Swaps in a minibinder against a thiol:disulfide interchange protein

The target is a thiol:disulfide interchange protein from Pseudoteredinibacter.

Target sequence: MRAIMALAAMLFSLTAFAQYEVGKDYIELAVPLKTGSDKIQVDEYFSYSCGHCYKFEPVIAQWKKTLADDVELVQTPVAWQLVNKGQRGYAMVALAKAFYTAKALKVLDKVHMPIFDGIFVEQKNMSDEDELKALFEKHGVDPKKFEKVFNSFGVTTQVRVAHSRSRGAKISGTPEIVVDGRYVVSARKAGGQANMLKITDFLINKIRQEKTAK

Starting binder: MTKIKNPKDLPEEEELYEALDEVENMVEGEGAYDAVYKLLMAMDKYDGIDGEDFNELADELGITKESSLEEALKFFKDYAKYLKKQIKEAKK

Computed backbone of the complex, before any changes:
Amino acid sequence: MRAIMALAAMLFSLTAFAQYEVGKDYIELAVPLKTGSDKIQVDEYFSYSCGHCYKFEPVIAQWKKTLADDVELVQTPVAWQLVNKGQRGYAMVALAKAFYTAKALKVLDKVHMPIFDGIFVEQKNMSDEDELKALFEKHGVDPKKFEKVFNSFGVTTQVRVAHSRSRGAKISGTPEIVVDGRYVVSARKAGGQANMLKITDFLINKIRQEKTAK
Amino acid sequence: MTKIKNPKDLPEEEELYEALDEVENMVEGEGAYDAVYKLLMAMDKYDGIDGEDFNELADELGITKESSLEEALKFFKDYAKYLKKQIKEAKK
């Protein structure tokens, strides 16, 4: 009787883990991405030119506030191509540079939503360096300092690294989430953006349980 | 290498040391981006590794946005080696 009950308990535990299924609701990467620390790293791949990302931003910002100390959110800007194959491809590179420029100048919390608003509310070309320079100046950044950092080796390298990681994660749309370098959550497989974070929370718990079971 | 203003302010964290070791010993290829990524995350985490000072140093050494990938990775390797040395000397 105890062996039968123990087997039933193990089978019940396995069905509890099947709430979301690999291949159906999310993808597991064959080659994991490296993460930056011992925390469970949640990467959001986004673009300032992505309307779904704009709408998702307040949602993921609220979700971030609910995170335990063993989890961190890292936002990663996407450019589909690093070389200029037409203006759209270059536009995404400039927007990724804007993100890393804001981080380097410690003004991301001031300009992050204004860059989105510049595109979707004000209908400005925010991939234009002069438009970005003016936006950053409104938020206290000297235009010469902006120009130097925006065109710097460090910002350019961060864009190159972000692009390499997006390809390693097989990112094909935005927003997409990568959990601990191992699992990819897309809006399509999740059945919508609202469900993406529920699946993300499930995967965080899955990884957390794996770490404690050792 | 030019100036780190005060080496004593560099962080002394196991994760930083591991990231610097990975970059210093990295082999060119896709794995090099992983090592560089960990250093970039450390730069974002620790105030003692200021991204503005890093860019000024790259500029002084002629490393620019037009630099080849090979030149960029060599700079990161040399920078990691320099930081390790500065941290060790400051903590003697």
């Amino acid at each position: 009787m105890r062996a039968i009950m123990a087997l039933a308990a193990m089978l019940f535990s396995l069905t509890a883990f099947a709430q979301y299924e690999v291949g159906k609701d999310y993808i597991e990467l064959a080659v994991p991405l490296k993460t930056g620390s011992d925390k469970i790293q949640v990467d959001e791949y986004f673009s300032y030119s992505c309307g779904h990302c704009y709408k998702f931003e307040p949602v993921i910002a609220q979700w971030k506030k609910t995170l335990a100390d063993d989890v961190e959110l890292v936002q990663t800007p996407v450019a589909w191509q690093l070389v200029n194959k037409g203006q759209r491809g270059y536009a995404m590179v400039a927007l990724a540079k804007a993100f890393y420029t804001a981080k380097a100048l410690k003004v991301l919390d001031k300009v992050h939503m204004p860059i989105f608003d510049g595109i979707f509310v004000e209908q400005k070309n925010m991939s234009d360096e002069d438009e970005l320079k003016a936006l950053f100046e409104k938020h206290g950044v000297d235009p010469k300092k902006f120009e130097k950092v925006f065109n710097s080796f460090g910002v350019t390298t961060q864009v190159r690294v972000a692009h390499s990681r997006s390809r390693g994660a097989k990112i094909s749309g935005t927003p997409e989430i990568v959990v601990d370098g191992r699992y990819v959550v897309s809006a399509r497989k999740a059945g919508g953006q609202a469900n993406m974070l529920k699946i993300t929370d499930f995967l965080i718990n899955k990884i957390r349980q794996e770490k404690t079971a050792k | 290498m030019t100036k780190i203003k005060n080496p004593k302010d560099l962080p002394e964290e196991e994760e930083l040391y591991e990231a610097l070791d990975e970059v210093e010993n990295m082999v060119e290829g896709e794995g090099a981006y992983d090592a560089v990524y960990k250093l970039l995350m450390a730069m974002d985490k620790y105030d003692g590794i200021d991204g503005e000072d890093f860019n000024e140093l790259a500029d002084e050494l002629g490393i620019t946005k037009e630099s080849s990938l090979e030149e960029a990775l060599k700079f990161f390797k040399d920078y990691a080696k320099y930081l390790k040395k500065q941290i060790k000397e400051a903590k003697k």

Every structure and outcome here was predicted by computation, and none has been tested in the laboratory.

Step 1. Three swaps were made together: M41K in the binder's second helix, I63L in a loop and L69E in the fourth helix. The starting design had no reliable placement on the target, so the old residues had no contacts to describe. The combination was predicted to boost binding and became the running best. K41 lay against target G36 and formed a salt bridge with E72, on a target strand, while L63 packed against target F153 and E69 rested on target R160. A charge pair and a hydrophobic contact plausibly helped fix the binder's orientation, though no single swap could be credited.

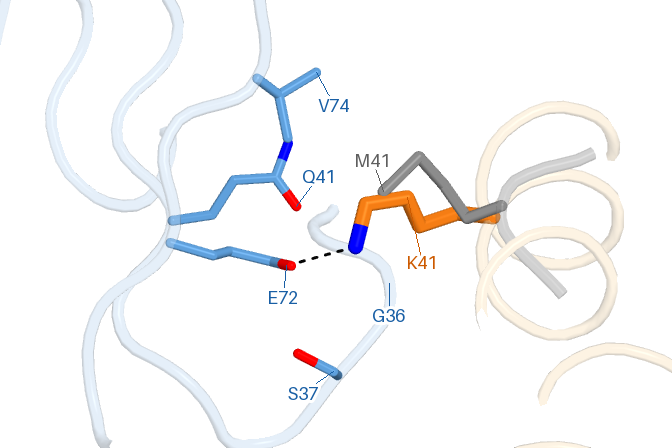
Binder swap M41K near target G36, Q41 and E72, with the old side chain gray, the new one orange and target residues blue. In every panel, a dashed line is a polar contact in that particular model; the discussion ignores those that don't recur across predictions.

Step 2. F76E replaced a phenylalanine in the binder's fourth helix that had rested on F153 and T157, in a helical stretch of the target. The result was a large predicted loss, and the swap was dropped. The variant no longer settled into a dependable pose. Most likely a carboxylate was too costly to bury against an aromatic ring and a threonine, with no positive partner among them.

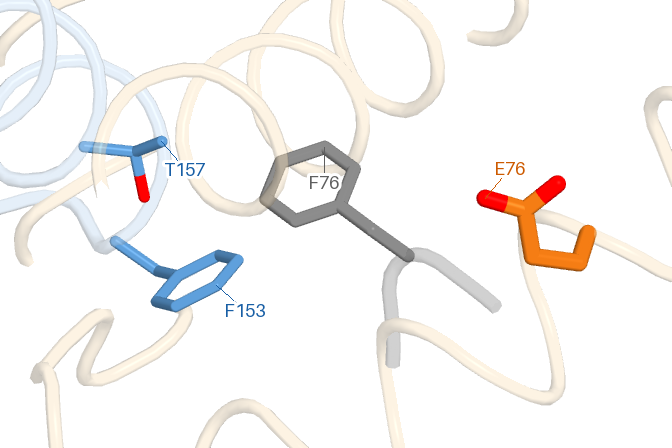
Binder swap F76E, overlaid on the earlier design's pose, with target F153 and T157.

Step 3. E60K in the third helix was paired with K65E in the following loop. E60 had no lasting contact with the target. K65 had hydrogen-bonded to target N151 and touched T156, but it also sat near the positive charge of target K97. The pair was expected to help, and both swaps joined the running best. E65 formed a salt bridge with K97, kept the T156 contact and added a backbone hydrogen bond to target R160. Elsewhere, binder K41 gained a hydrogen bond to target Q41, and binder E15 left target S37. Since K60 stayed clear of the target, turning repulsion into attraction at 65 seemed the likelier cause, although it was never tried alone.

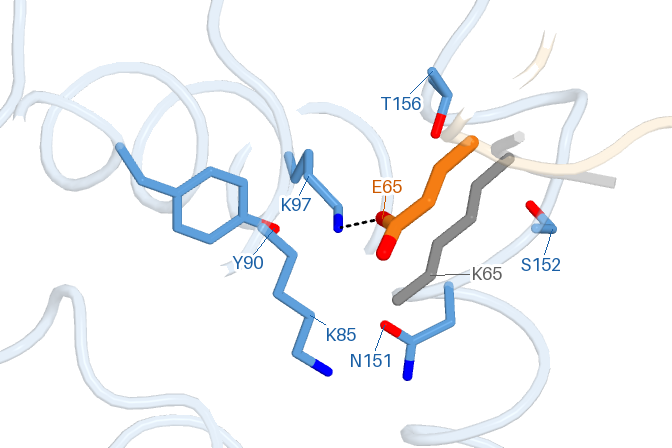
Binder swap K65E among target Y90, K97, N151 and T156.

Step 4. Y37H and K41V altered neighboring turns of the second helix. Y37 had packed against target T35, V161 and R165 and hydrogen-bonded to target Q41. K41 had touched G36, bonded to the same glutamine and paired with E72. Together the swaps were predicted to diminish binding sharply, and neither was kept. No convincing placement remained. Valine could make neither of the lysine's polar interactions, and histidine offered less surface than tyrosine, so either could have contributed.

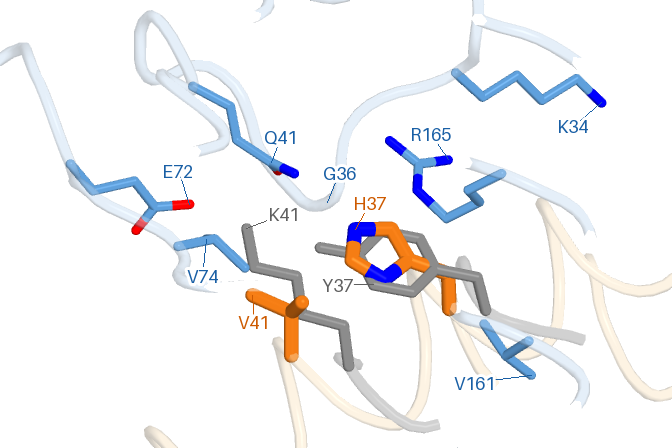
Binder swaps Y37H and K41V near target Q41, E72, V161 and R165.

Step 5. Next came L40N and K41H in the second helix, with S68W in the loop before the fourth. L40 had only grazed target T157, Q158 and V161, K41 had its links to target G36, Q41 and E72, and S68 made a backbone hydrogen bond to target R160. This set was expected to hurt badly and was discarded. The binder's position became uncertain. Histidine, shorter than lysine and mostly uncharged, probably could not preserve the E72 salt bridge, but a bulky tryptophan in the loop or a polar residue at 40 could also have been responsible.

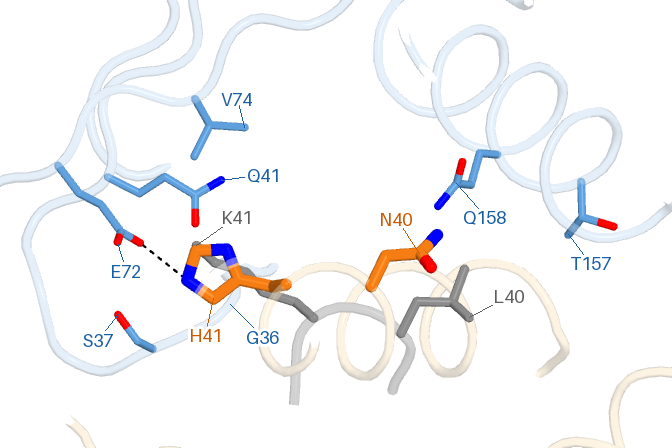
Binder swaps K41H and L40N near target Q41, E72, T157 and Q158.

Step 6. Y37H was tried on its own, replacing the tyrosine that spanned target T35, Q41, V161 and R165. The predicted loss was large, and the running best kept Y37. Histidine still hydrogen-bonded to Q41 and packed on V161 and R165, with only the T35 contact missing. The smaller ring may have filled the site less well in this version of the binder, but that modest change hardly accounted for so steep a drop.

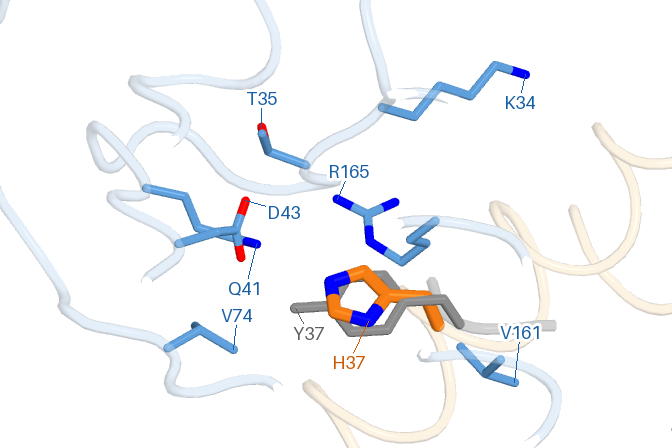
Binder swap Y37H with target T35, Q41, V161 and R165.

Step 7. F75W enlarged an aromatic residue in the fourth helix that lay against target F153. It was predicted to diminish binding, so F75 stayed. Tryptophan touched the same target residue and found no new partner. The contacts gave no clear explanation, though the larger ring may have fitted awkwardly among the other binder side chains around F153.

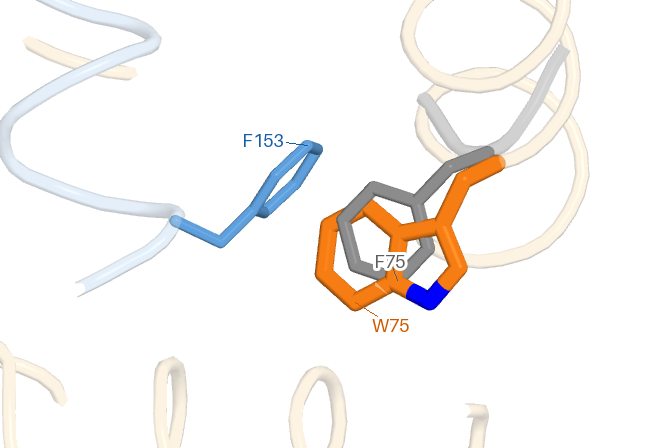
Binder swap F75W beside target F153.

Step 8. F76L put a branched aliphatic side chain in place of the ring that touched target F153 and T157. This brought a large predicted gain and gave a new running best. L76 kept only the T157 contact, but binder Y37 now reached target K34, and binder E65 both packed against and hydrogen-bonded to target Y90. Unlike glutamate, leucine kept the site uncharged. The benefit may have come from a small resettling of the whole binder, since the contacts at 76 did not explain it.

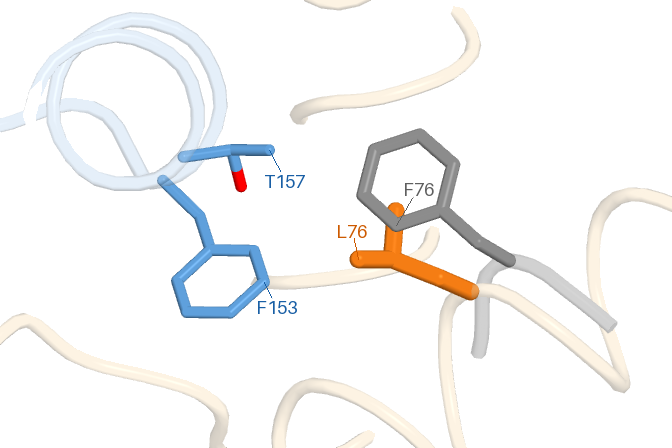
Binder swap F76L with target F153 and T157.

Step 9. F54L in the third helix was combined with E66T in the loop and E69W in the fourth helix. F54 had covered target F153 and G154, E66 had leaned on target N84, and E69 had just brushed target R160. Binding was predicted to fall steeply, and all three were left behind. The variant had no trustworthy pose. A flat ring can lie close over a glycine, so losing F54 was one plausible cause, but the removal of two acidic side chains could not be separated from it.

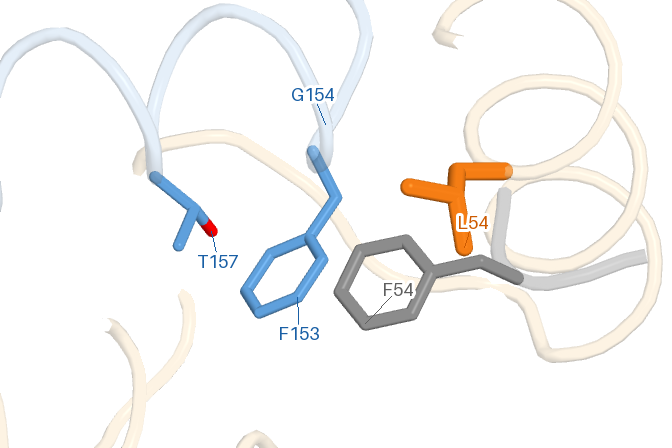
Binder swap F54L near target F153, G154 and T157.

Step 10. L76Y changed the binder leucine whose only target partner was T157. The swap was predicted to boost binding and was carried into the running best. Y76 packed on both F153 and T157 and hydrogen-bonded to the threonine, while binder Y37 lost its touch on target K34. Ring packing alone was unlikely to be the reason, because phenylalanine had fared worse than leucine here. The hydroxyl probably made the difference, giving T157 a polar partner without bringing in a charge.

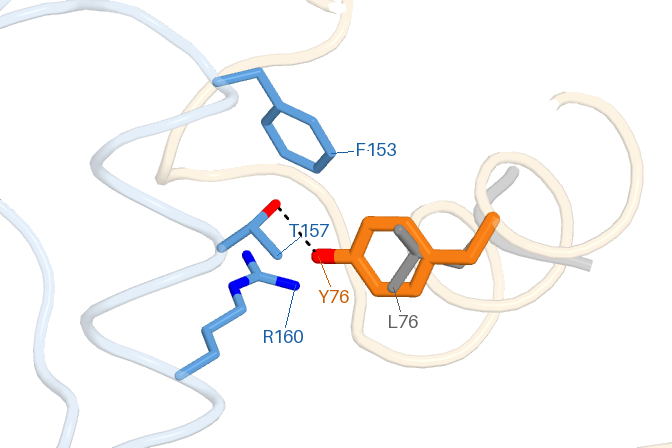
Binder swap L76Y with target F153, T157 and R160.

Step 11. A58G removed a methyl group in the third helix that had rested against target F153. It was expected to hurt and was not adopted. Glycine made no consistent contact with the target. The swap probably left a small gap beside F153, and glycine's flexibility may also have loosened the helix.

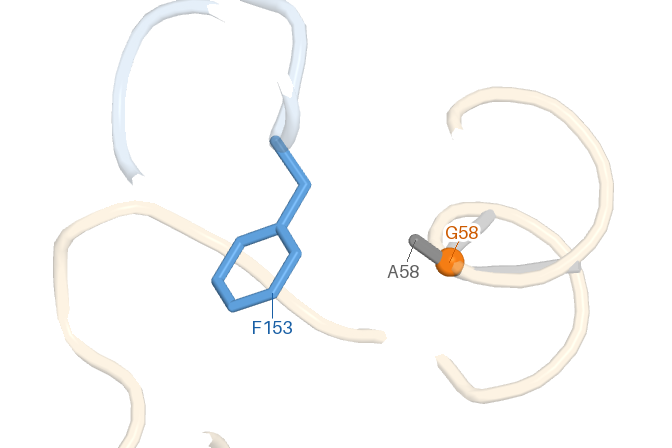
Binder swap A58G beside target F153.

Step 12. E66L made a hydrophobic residue of the loop glutamate that lay against target N84. A large predicted loss followed, and E66 was retained. The binder could no longer be placed with confidence. One packing contact was little to explain that, but leucine may have suited the polar surroundings poorly or disturbed the loop. The set containing E66T had also fared badly, consistent with a preference for glutamate.

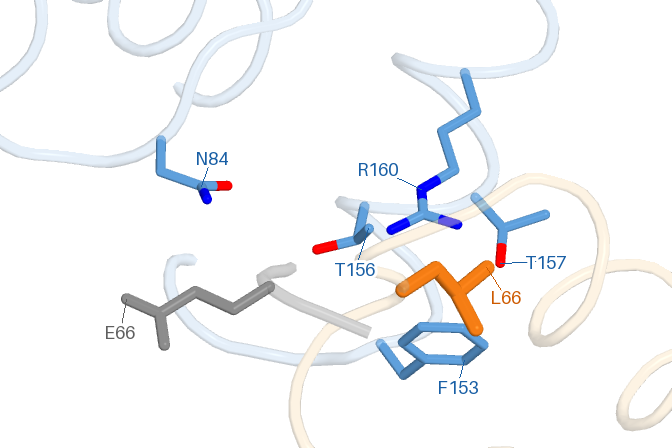
Binder swap E66L, overlaid on the earlier design's pose, with target N84, T156 and R160.

Step 13. Y37H was now combined with L10F in an early loop and D44E in the second helix. Y37 had its contacts with target T35, Q41, V161 and R165, whereas L10 and D44 had no regular partners on the target. Predicted binding was essentially unchanged, and the running best stood. H37 again lost only T35, F10 stayed off the target, and E44 formed a salt bridge with target K103. Binder K38 also met target G36, and binder L40 packed on target Q158. These additions may have offset the histidine's cost, or the tyrosine acquired at 76 may have made the binder more tolerant than in step 6.

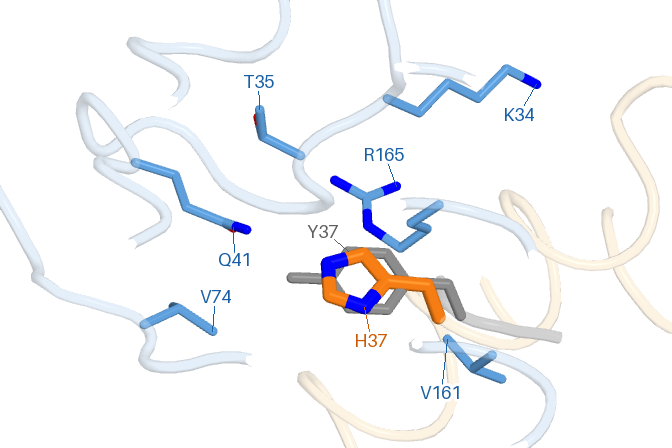
Binder swap Y37H near target T35, Q41, V161 and R165.

Step 14. K85E reversed a charge in the binder's fourth helix, at a position with no persistent target contact. It made no appreciable difference to predicted binding and was not carried forward. The glutamate found no partner either, so this charge was probably too far from the target to matter.

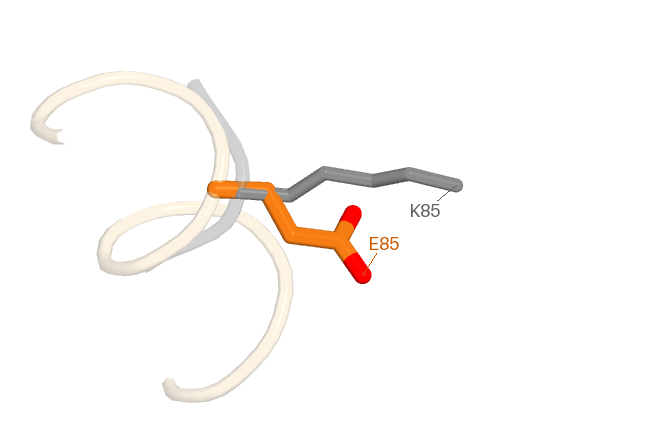
Binder swap K85E, with no target residue near enough to draw.

Step 15. L40Q in the second helix came with the loop swaps L63F and E65P. L40 had lightly touched target T157, Q158 and V161, and L63 had packed on target F153. E65 had contacted target Y90 and T156, paired with K97 and made a backbone hydrogen bond to R160. The three were predicted to diminish binding and were set aside. Q40 packed on Q158 and V161, and F63 stayed on F153. P65 touched S152 and T156 and kept the backbone bond, but lost Y90 and K97. Binder Y33 also left R160, while binder E15, K38 and D44 picked up target S37, G36 and K103, respectively. Losing the glutamate's polar interactions was a reasonable explanation, though the swaps were not separated.

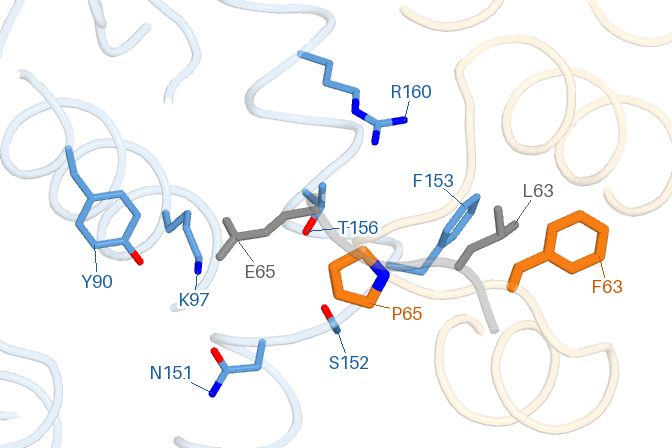
Binder swaps E65P and L63F near target Y90, K97, F153 and T156.

Step 16. I49S replaced a binder loop isoleucine that had no stable contact with the target. The prediction showed neither gain nor loss, and the running best kept I49. Serine also stayed away from the target, suggesting that this position had little bearing on the interface.

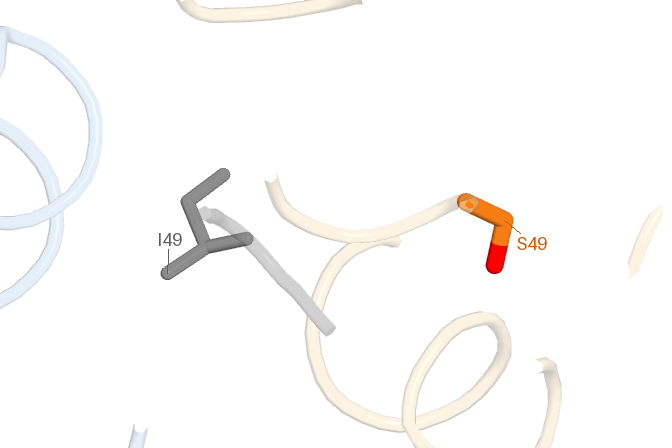
Binder swap I49S, with the old binder overlaid on the new pose and no target residue near enough to draw.

The best design overall was the one from step 10, carrying M41K, E60K, I63L, K65E, L69E and F76Y. It showed a large predicted gain over the start and had a confidently modelled interface.

Final binder: MTKIKNPKDLPEEEELYEALDEVENMVEGEGAYDAVYKLLKAMDKYDGIDGEDFNELADKLGLTEESSEEEALKFYKDYAKYLKKQIKEAKK

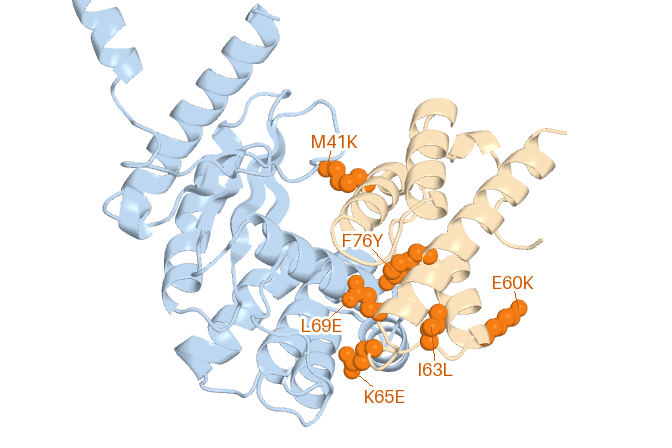
The final complex, with the target pale blue, the binder pale orange and side chains that differ from the start as orange spheres.

The predictions favored a closely fitted hydrophobic pocket around target F153, formed by binder F54, A58, L63, A72, F75 and Y76. Both shrinking 58 to glycine and enlarging 75 to tryptophan were expected to hurt. Position 76 did best with tyrosine, which could pack and also hydrogen-bond to target T157, followed by leucine and then phenylalanine. Glutamate was the residue to avoid there.

Around that pocket, the predictions favored matched polar partners. These were glutamate at binder 65 for target K97 and Y90, glutamate at 66 beside target N84, and lysine at 41 for target E72 and Q41, although the evidence for 41 and 65 came only from combined swaps. Backbone hydrogen bonds from binder 65, 67 and 68 held target R160, and binder Y33, V36 and Y37 covered target V161, with tyrosine a safer choice than histidine at 37. The predictions argued against a positive charge facing target K97, leucine at binder 66 and giving up the lysine at binder 41, while the swaps at binder 49 and 85, away from the target, made little difference.